The target is an amine oxidase domain-containing protein from Actinomycetes, possibly a single domain of it: MGGQLLRTAYAEPRLRQLFPWVGMAELHFSRCTEPRWTWDIPFIAPMMGGGFFVGGPSRSQSVGPAPTAEAAIAMVVERLPPDCGRAFVGTPEELAEKEQSE

The starting binder is an antibody Fv with heavy and light variable domains: VH: QVQLVQSGAEVKKPGASVKVSCKAFGYNFTGHIMHWVRQAPGQGLEWVGWINPNIDLINYAQKFQGRVTMTRDTSISTAYMELSRLRSDDTAVYYCARFDTPDQALDIWGQGTMVTVSS VL: DIQMTQSPSSVSASVGDRVTIACRASESVGYALNWYQQRPGKAPQLLIYAASYLQSGVPSRFSGSGSGTDFTLTINSLQPEDFATYYCQQVVSDTLTFGGGTKLEIK

Backbone model:
């Protein structure tokens, strides 16, 4: 995962408040801090030959290619869940219970 | 039920190639990265590489660069690993294993395919 | 590549014992460390992910701890079915490296 992609994501205020993690060349953003993390935000992967692929939010969904890190980040920001704020300190199960009780 | 079923054992001569298949059942094949891991007799586990079957993105361990090719056929939910220019020290059980991205771990393994390289 | 060193390479213990297995990474892997159990003649099975989280179906006598470079797998009250080889494995970024394994023999 290139340093430019991570720096570009950090510069974006709406993503900076989320919990970023990287696995198998994919940059993910979670609304919670503990595994197994949330899966309701698109993720970014590099493509062979340059540029990026934006996928998700689920494993079966795809957003499409992006030519630059900035473009890929913009595609993720555009698709953030409603009321997507500071990452919750806890597991996705704990977050889901909190959201159901409101 | 979720499972990975691999092709049968292979006996090859040095210099040949082998192609091992791994068919996925019970889950969305393109939604998970597939890893290949080998284990020589009496030895530990050695990572060979992975493929993202959705976008055909690959990463090979440096030791195998130039000799390994990982492919897939999404229409039959099957991953393949081909190893060329086989040597006797390529004798091993070859496993496919599904990567569970939320857990960052190999949560489902195939039964293994024994590849024996001998003259 | 990140090197993973396991110790000891083998251990003999009795049923009911507490066994501790160590894994050290050549550079920090944060919490990106998994443990696998491999019984003789079988494929490996995931035991612990993210250093300390038990995979579904894994008995509570297993626990993992550590972060950064030093990690521990502990088996409390060893059972006969725990005879196996245990592997740690890092998953930083887009590569994987396994430790050399620890063979656990039941006396």
């Amino acid at each position: 995962m290139g340093g430019q992609l991570l720096r570009t994501a950090y510069a974006e205020p709406r993503l900076r408040q989320l919990f970023p993690w990287v696995g198998m060349a994919e940059l993910h953003f979670s609304r919670c801090t503990e595994p197994r993390w949330t899966w309701d935000i698109p993720f970014i992967a590099p493509m062979m030959g340059g540029g990026f692929f934006v996928g998700g939010p689920s494993r079966s969904q795809s957003v499409g290619p992006a030519p630059t890190a900035e473009a890929a980040i913009a595609m993720v920001v555009e698709r953030l869940p409603p009321d997507c704020g500071r990452a919750f300190v806890g597991t996705p199960e704990e977050l889901a219970e909190k959201e159901q009780s409101e | 039920q979720v499972q990975l079923v691999q092709s049968g054992a292979e006996v090859k001569k040095p210099g040949a190639s082998v192609k091992v298949s791994c068919k996925a059942f019970g889950y969305n094949f393109t939604g998970h990265i597939m890893h290949w891991v080998r284990q020589a007799p009496g030895q530990g586990l050695e990572w060979v590489g992975w493929i993202n079957p959705n976008i055909d993105l690959i990463n090979y361990a440096q030791k195998f660069q130039g000799r390994v090719t990982m492919t897939r056929d999404t229409s039959i939910s099957t991953a393949y690993m081909e190893l060329s220019r086989l040597r006797s020290d390529d004798t091993a059980v070859y496993y496919c294993a599904r990567f569970d991205t939320p857990d960052q771990a190999l949560d489902i393994w195939g039964q293994g395919t024994m590849v024996t390289v001998s003259s | 590549d990140i090197q993973m060193t396991q110790s000891p390479s083998s251990v003999s213990a009795s049923v009911g014992d507490r066994v501790t297995i160590a894994c050290r990474a050549s550079e920090s892997v944060g919490y990106a460390l998994n443990w696998y159990q491999q019984r003789p003649g079988k494929a490996p099975q995931l035991l612990i992910y993210a250093a300390s989280y038990l995979q579904s179906g894994v008995p509570s006598r297993f626990s993992g701890s550590g972060s950064g470079t030093d990690f521990t797998l502990t088996i409390n009250s060893l059972q006969p079915e725990d005879f196996a080889t245990y592997y740690c494995q890092q998953v930083v970024s887009d590569t994987l490296t396994f430790g050399g394994g620890t063979k656990l023999e039941i006396k």

The target site combines strand residues, including W21, E26 and F53, with loops bearing M24 and A25, the stretch from T33 to W39, and R59 and S60. Target E93 lies in a helix.

All structures and binding outcomes here are computed predictions, and none comes from an assay. Numbering is sequential along each chain, and binder residues are marked heavy or light. Each round modifies the best design so far, called the reference, and is compared with it.

## Round 1: heavy N52I, light Y53K

Introduced together, heavy N52I in CDR-H2 and light Y53K in CDR-L2 impair predicted binding. Neither the starting binder nor this variant can be placed reliably on the target, so contacts offer no explanation. Both substitutions are dropped.

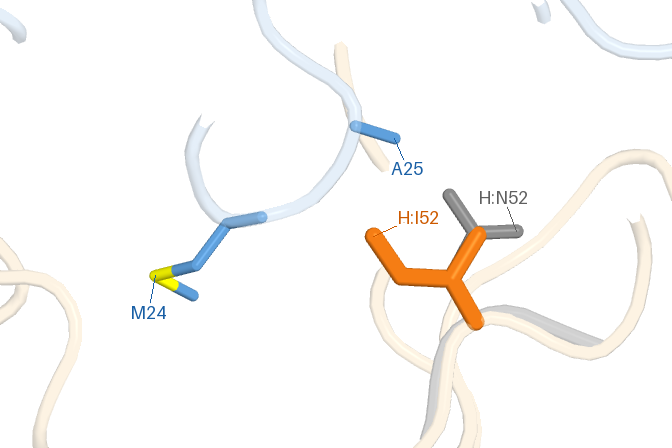
Heavy N52I near target M24 and A25, with the old binder laid onto the new pose, the old side chain gray, the new one orange and target residues blue. In every panel, a dashed line is a polar contact in that particular model; only those that persist from model to model count as bonds in the text.

## Round 2: light Y53R

Here is the call for light Y53R: predicted binding is up. The binder now takes a defined position, with the CDR-L2 arginine hydrogen bonding to the backbone of target P35. Arginine's long reach and hydrogen bond donors plausibly suit this loop. The variant becomes the reference.

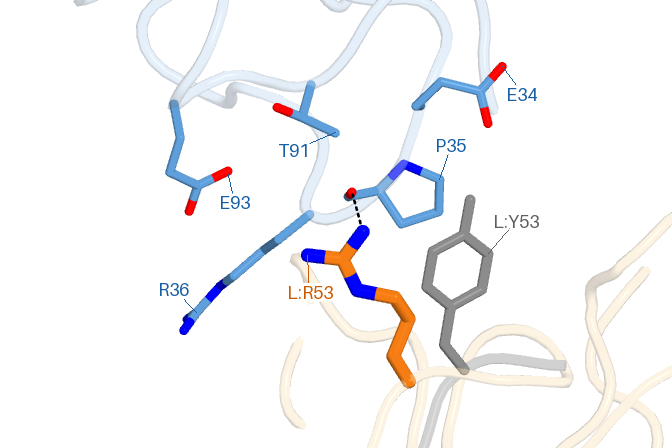
Light Y53R with target E34, P35, R36 and E93.

## Round 3: heavy F99Y, heavy P102R

In the variant with heavy F99Y and P102R, both in CDR-H3, predicted recognition of the target is better. Heavy Y99 rests against target M24, as phenylalanine does. Heavy R102 keeps proline's contacts with target R36 and W39 and adds a hydrogen bond to the target W37 backbone, despite approaching the positive charge of R36. Light S93 also gains a backbone hydrogen bond with target M24. Both substitutions are kept, though neither can be credited alone.

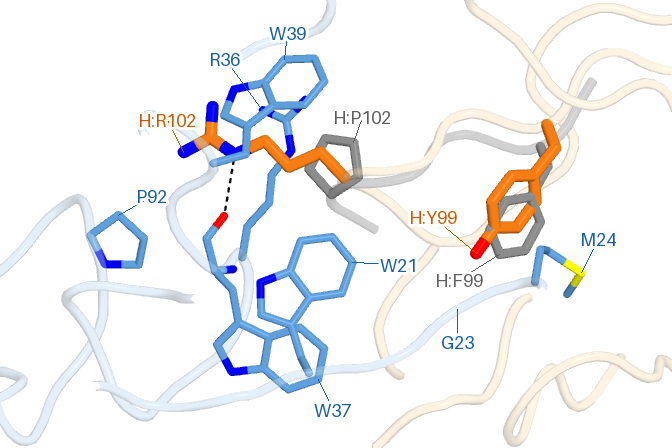
Heavy F99Y and P102R with target M24, R36, W37 and W39.

## Round 4: heavy Y99F, heavy R102E

When introduced into this binder, heavy Y99F and R102E are predicted to impair binding. The phenylalanine still meets target M24, and the glutamate forms a salt bridge with target R36. However, the bond to the target W37 backbone disappears, and heavy T101 loses its hold on target W21 and R59. These losses may outweigh the charge pairing. The reference stands.

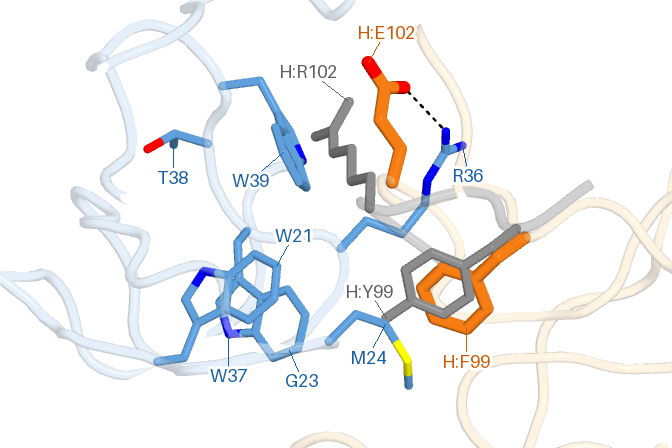
Heavy Y99F and R102E with target M24, R36, W37 and W39.

## Round 5: light V29I

The call for light V29I is that predicted binding is about flat. Neither valine nor the larger isoleucine makes lasting contact with the target from this CDR-L1 position. The substitution is not kept.

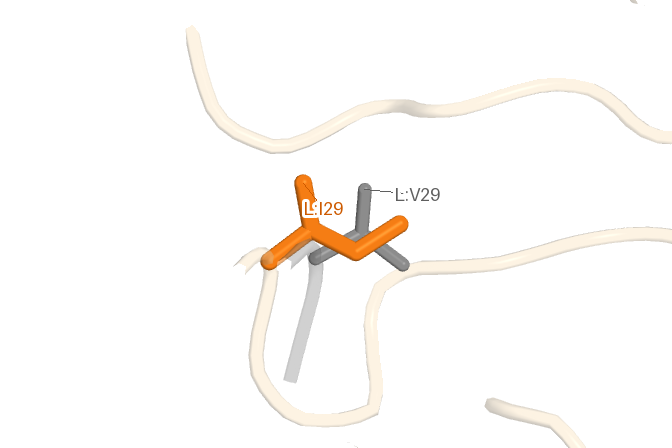
Light V29I, with no target residue near enough to draw.

## Round 6: heavy Q104Y

In the heavy Q104Y variant, predicted recognition is far poorer. The CDR-H3 glutamine lies against target W21 and W37, whereas the tyrosine variant has no dependable placement. A rigid ring may not fit beside these tryptophans. Glutamine stays.

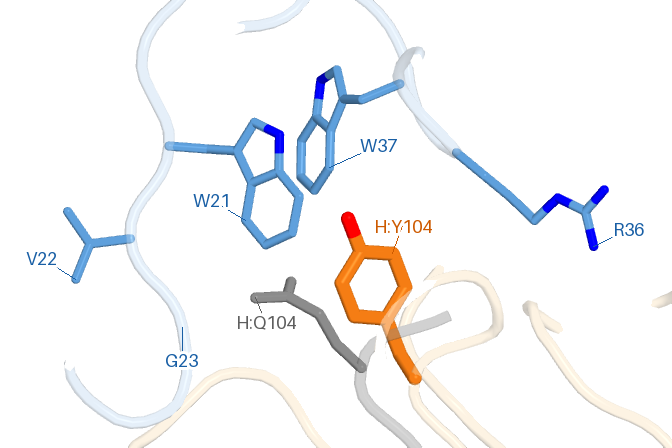
Heavy Q104Y with target W21, R36 and W37.

## Round 7: light S93A

In this binder, light S93A has essentially no effect on predicted binding. Serine and alanine both make a backbone-to-backbone hydrogen bond from CDR-L3 to target M24, which suggests that the hydroxyl is dispensable. The reference keeps serine.

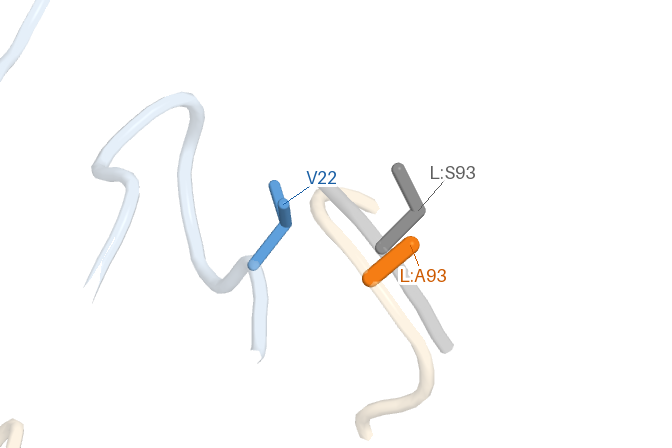
Light S93A with target V22.

## Round 8: heavy H32D, light R53D

For heavy H32D with light R53D, the call is that predicted binding is sharply down. In the reference, heavy H32 in CDR-H1 only grazes target R59, while light R53 lies against target R36 and forms a salt bridge with target E93. The variant cannot be placed reliably. Reversing the charge near E93 is a plausible cause, but this round cannot separate the substitutions. Both are dropped.

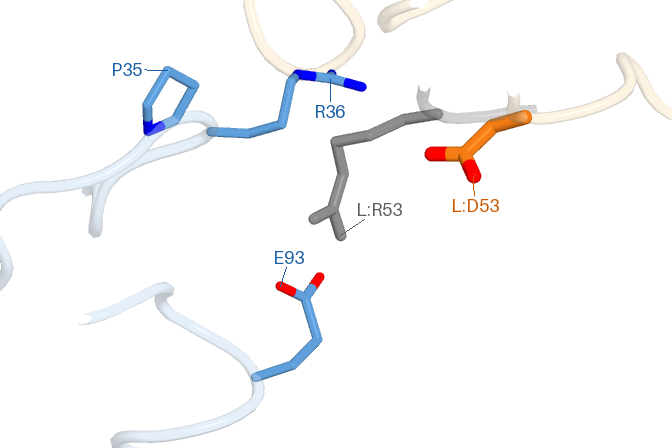
Light R53D with target P35, R36 and E93.

## Round 9: heavy H32E

In the heavy H32E variant, predicted recognition is about unchanged. Like histidine, glutamate only brushes target R59, forming no salt bridge despite its opposite charge. Heavy T101 gains contact with that arginine, to no clear benefit. The reference stands.

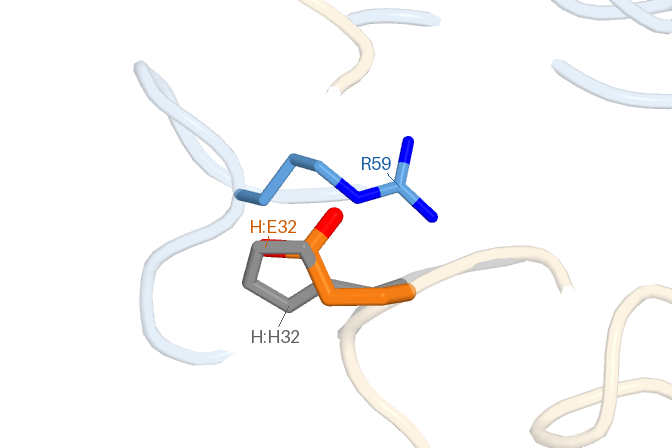
Heavy H32E with target R59.

## Round 10: light L96F

When introduced into CDR-L3, light L96F severely impairs predicted binding. Leucine sits against target M24, and with phenylalanine the complex loses its defined arrangement. The ring may crowd the space that the methionine occupies. It is discarded.

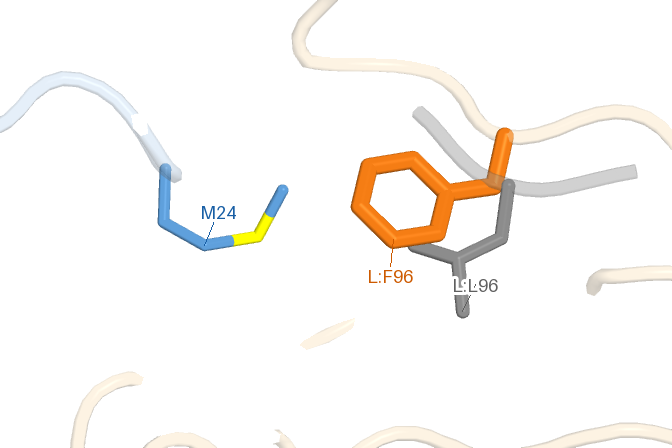
Light L96F with target M24.

## Round 11: heavy G31Q, light D94I

Here is the call for heavy G31Q with light D94I: predicted binding is roughly flat. In CDR-H1, heavy Q31 trades glycine's backbone hydrogen bond to target R59 for a bond to the target S58 backbone. In CDR-L3, light I94 replaces aspartate's contact with target M24 by glancing contacts with target M24, A25 and P46.

The binder shifts. Heavy I33 meets target R59 and heavy N54 bonds to the target backbone at R59 and S60, but heavy L57 leaves target M48, and light Y49 and R53 leave target R36. Gains and losses appear to cancel, and neither substitution is kept.

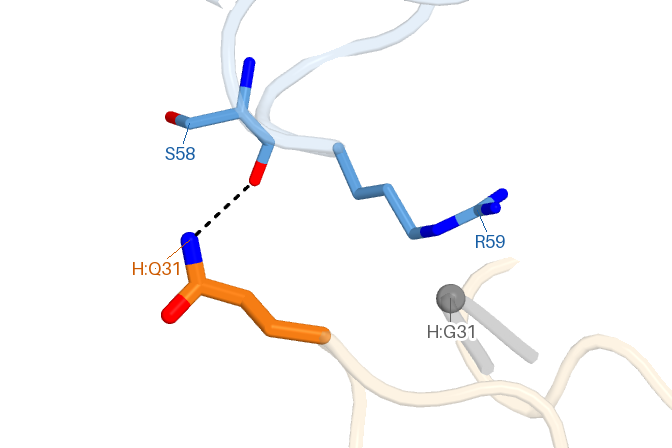
Heavy G31Q with target S58 and R59.

## Round 12: light L96A

In the light L96A variant, predicted recognition is better. Alanine hardly reaches target M24, which leucine contacts directly, yet heavy T101 gains contact with target R59 and heavy Q104 gains a hydrogen bond to target W37. Taken with the phenylalanine result, this suggests that less bulk here lets the surrounding interface settle. The variant becomes the reference.

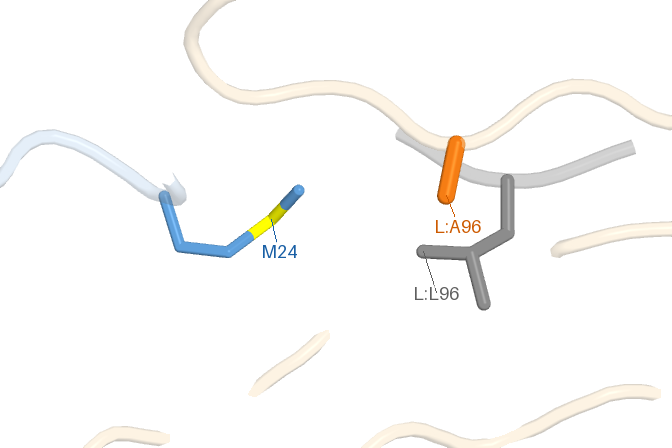
Light L96A with target M24.

## Round 13: heavy G31Y, light D94K

Introduced together, heavy G31Y and light D94K improve predicted binding. Heavy Y31 preserves glycine's backbone hydrogen bond to target R59 and adds contact with target R59 and S60, a role suited to a broad ring. Light K94 lies against target A25 where aspartate meets target M24, and light S93 gains a backbone hydrogen bond with that alanine. The pair is carried forward, with their individual contributions unresolved.

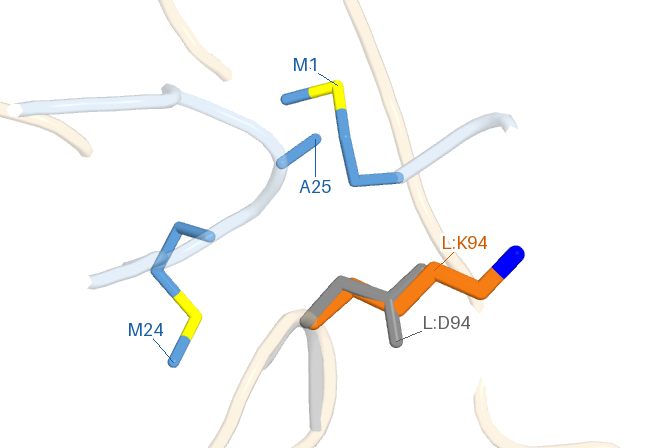
Light D94K with target M1, M24 and A25.

## Round 14: heavy R102W

The call for heavy R102W is that predicted binding is steeply down. Tryptophan contacts target R36 and W39 and removes the like-charge pairing, but lacks arginine's bond to the target W37 backbone. Hydrogen bonds from heavy N52 to target E26 and heavy Q104 to target W37 also vanish, as does the heavy L57 contact with target M48. Aromatic surface seems a poor replacement for the backbone bond. Arginine stays.

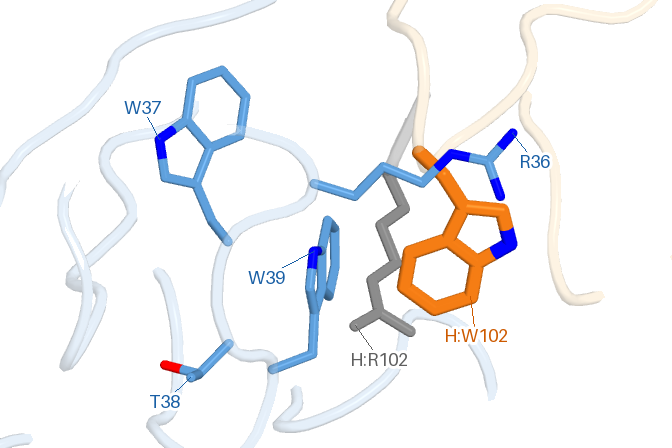
Heavy R102W with target R36, W37, T38 and W39.

## Round 15: heavy I33L

In the heavy I33L variant, predicted recognition is intact but no better. Either hydrophobic isomer reaches target M24 from CDR-H1. Heavy D56 gains contact and a backbone hydrogen bond with target M48, while heavy Q104 loses its bond to target W37, perhaps an even trade. The reference is unchanged.

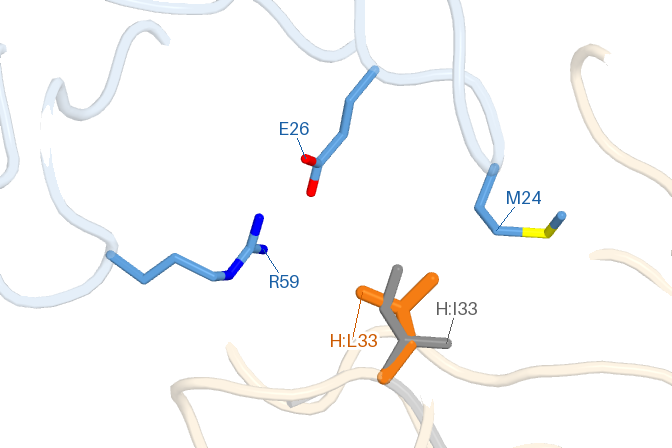
Heavy I33L with target M24, E26 and R59.

## Round 16: heavy I55L, heavy R102E

In this binder, heavy I55L and R102E greatly impair predicted binding. Heavy L55 in CDR-H2 retains isoleucine's contact with target F53. Heavy E102 touches target R36 without a salt bridge and gives up arginine's interactions with target W37 and W39. Heavy Y31 and N52 lose their bonds to target R59 and E26, respectively, and heavy L57 leaves target P46. Glutamate is the likelier cause, although it is not tested alone. Neither substitution is kept.

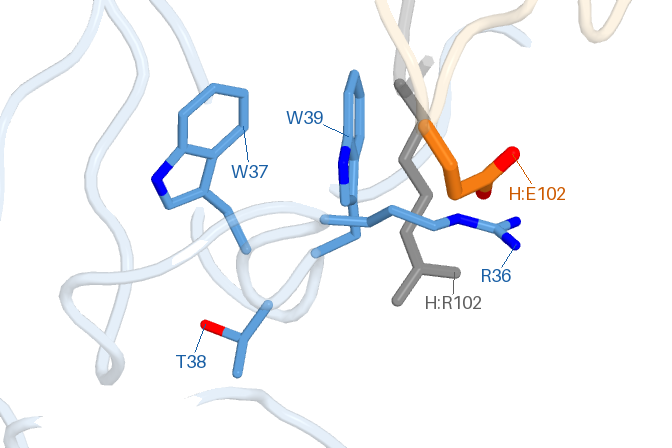
Heavy R102E with target R36, W37, T38 and W39.

## Round 17: light R53D

Here is the call for light R53D alone: predicted binding is far down. Arginine bonds to the target P35 backbone, lies along target R36 and pairs with target E93, whereas the short aspartate merely skims R36. Light Y49 gains a hydrogen bond to target R36, but heavy R102 and Q104 lose theirs to target W37, and heavy T101 loses packing against target R59. Both reach and charge probably matter, and this substitution could suffice to explain round 8. It is discarded.

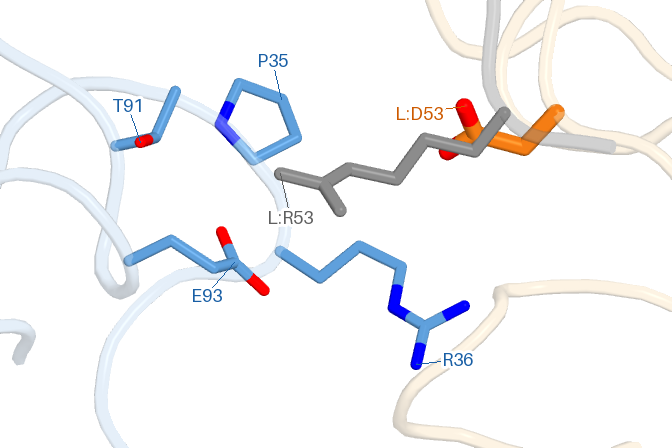
Light R53D with target P35, R36, T91 and E93.

## The resulting design

The best design comes from round 13 and carries heavy G31Y, F99Y and P102R with light Y53R, D94K and L96A. Its interface is modelled with confidence, and its predicted binding is far better than that of the starting binder.

Its sequence is: VH: QVQLVQSGAEVKKPGASVKVSCKAFGYNFTYHIMHWVRQAPGQGLEWVGWINPNIDLINYAQKFQGRVTMTRDTSISTAYMELSRLRSDDTAVYYCARYDTRDQALDIWGQGTMVTVSS VL: DIQMTQSPSSVSASVGDRVTIACRASESVGYALNWYQQRPGKAPQLLIYAASRLQSGVPSRFSGSGSGTDFTLTINSLQPEDFATYYCQQVVSKTATFGGGTKLEIK

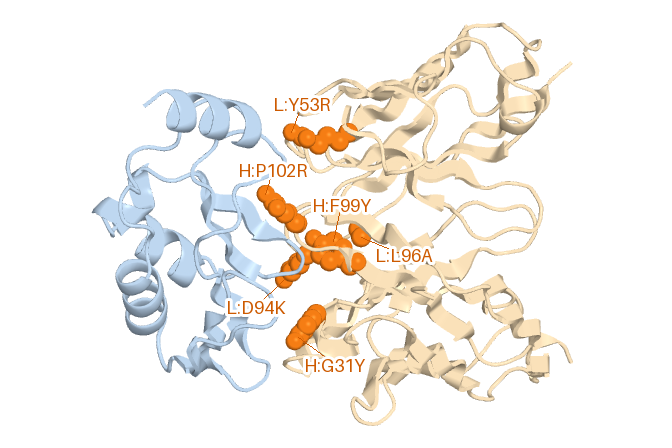
The whole final complex, with the target pale blue, the binder pale orange and side chains that differ from the start as orange spheres.

## What this target wants

The predictions favor a binder that surrounds target M24 with hydrophobic and aromatic side chains, here heavy I33, H35, W50 and Y99, while keeping light position 96 small. Beside them, light S93 bonds to target V22, M24 and A25 through the backbone, and alanine serves about as well. Aliphatic heavy I55, L57 and I58 cover the target patch formed by P46, M48 and F53.

Along the target loop from P35 to W39, the predictions favor arginine at light 53 and heavy 102. Both bond to the target backbone, and light R53 also pairs with target E93. Heavy D103 supplies the negative partner for target R36, and heavy Q104 offers a flexible polar side chain beside target W21 and W37. Heavy T101 holds target R59, and heavy N52 bonds to target E26. Tyrosine at heavy 31 and lysine at light 94 are favored as a pair.

The predictions argue against phenylalanine at light 96, tyrosine at heavy 104, tryptophan at heavy 102 and aspartate at light 53, and probably against glutamate at heavy 102. Although the site displays arginines, no variant with an added acid improves predicted binding. Preserving hydrogen bonds to the target backbone and leaving room for target M24 appear to be the better guides.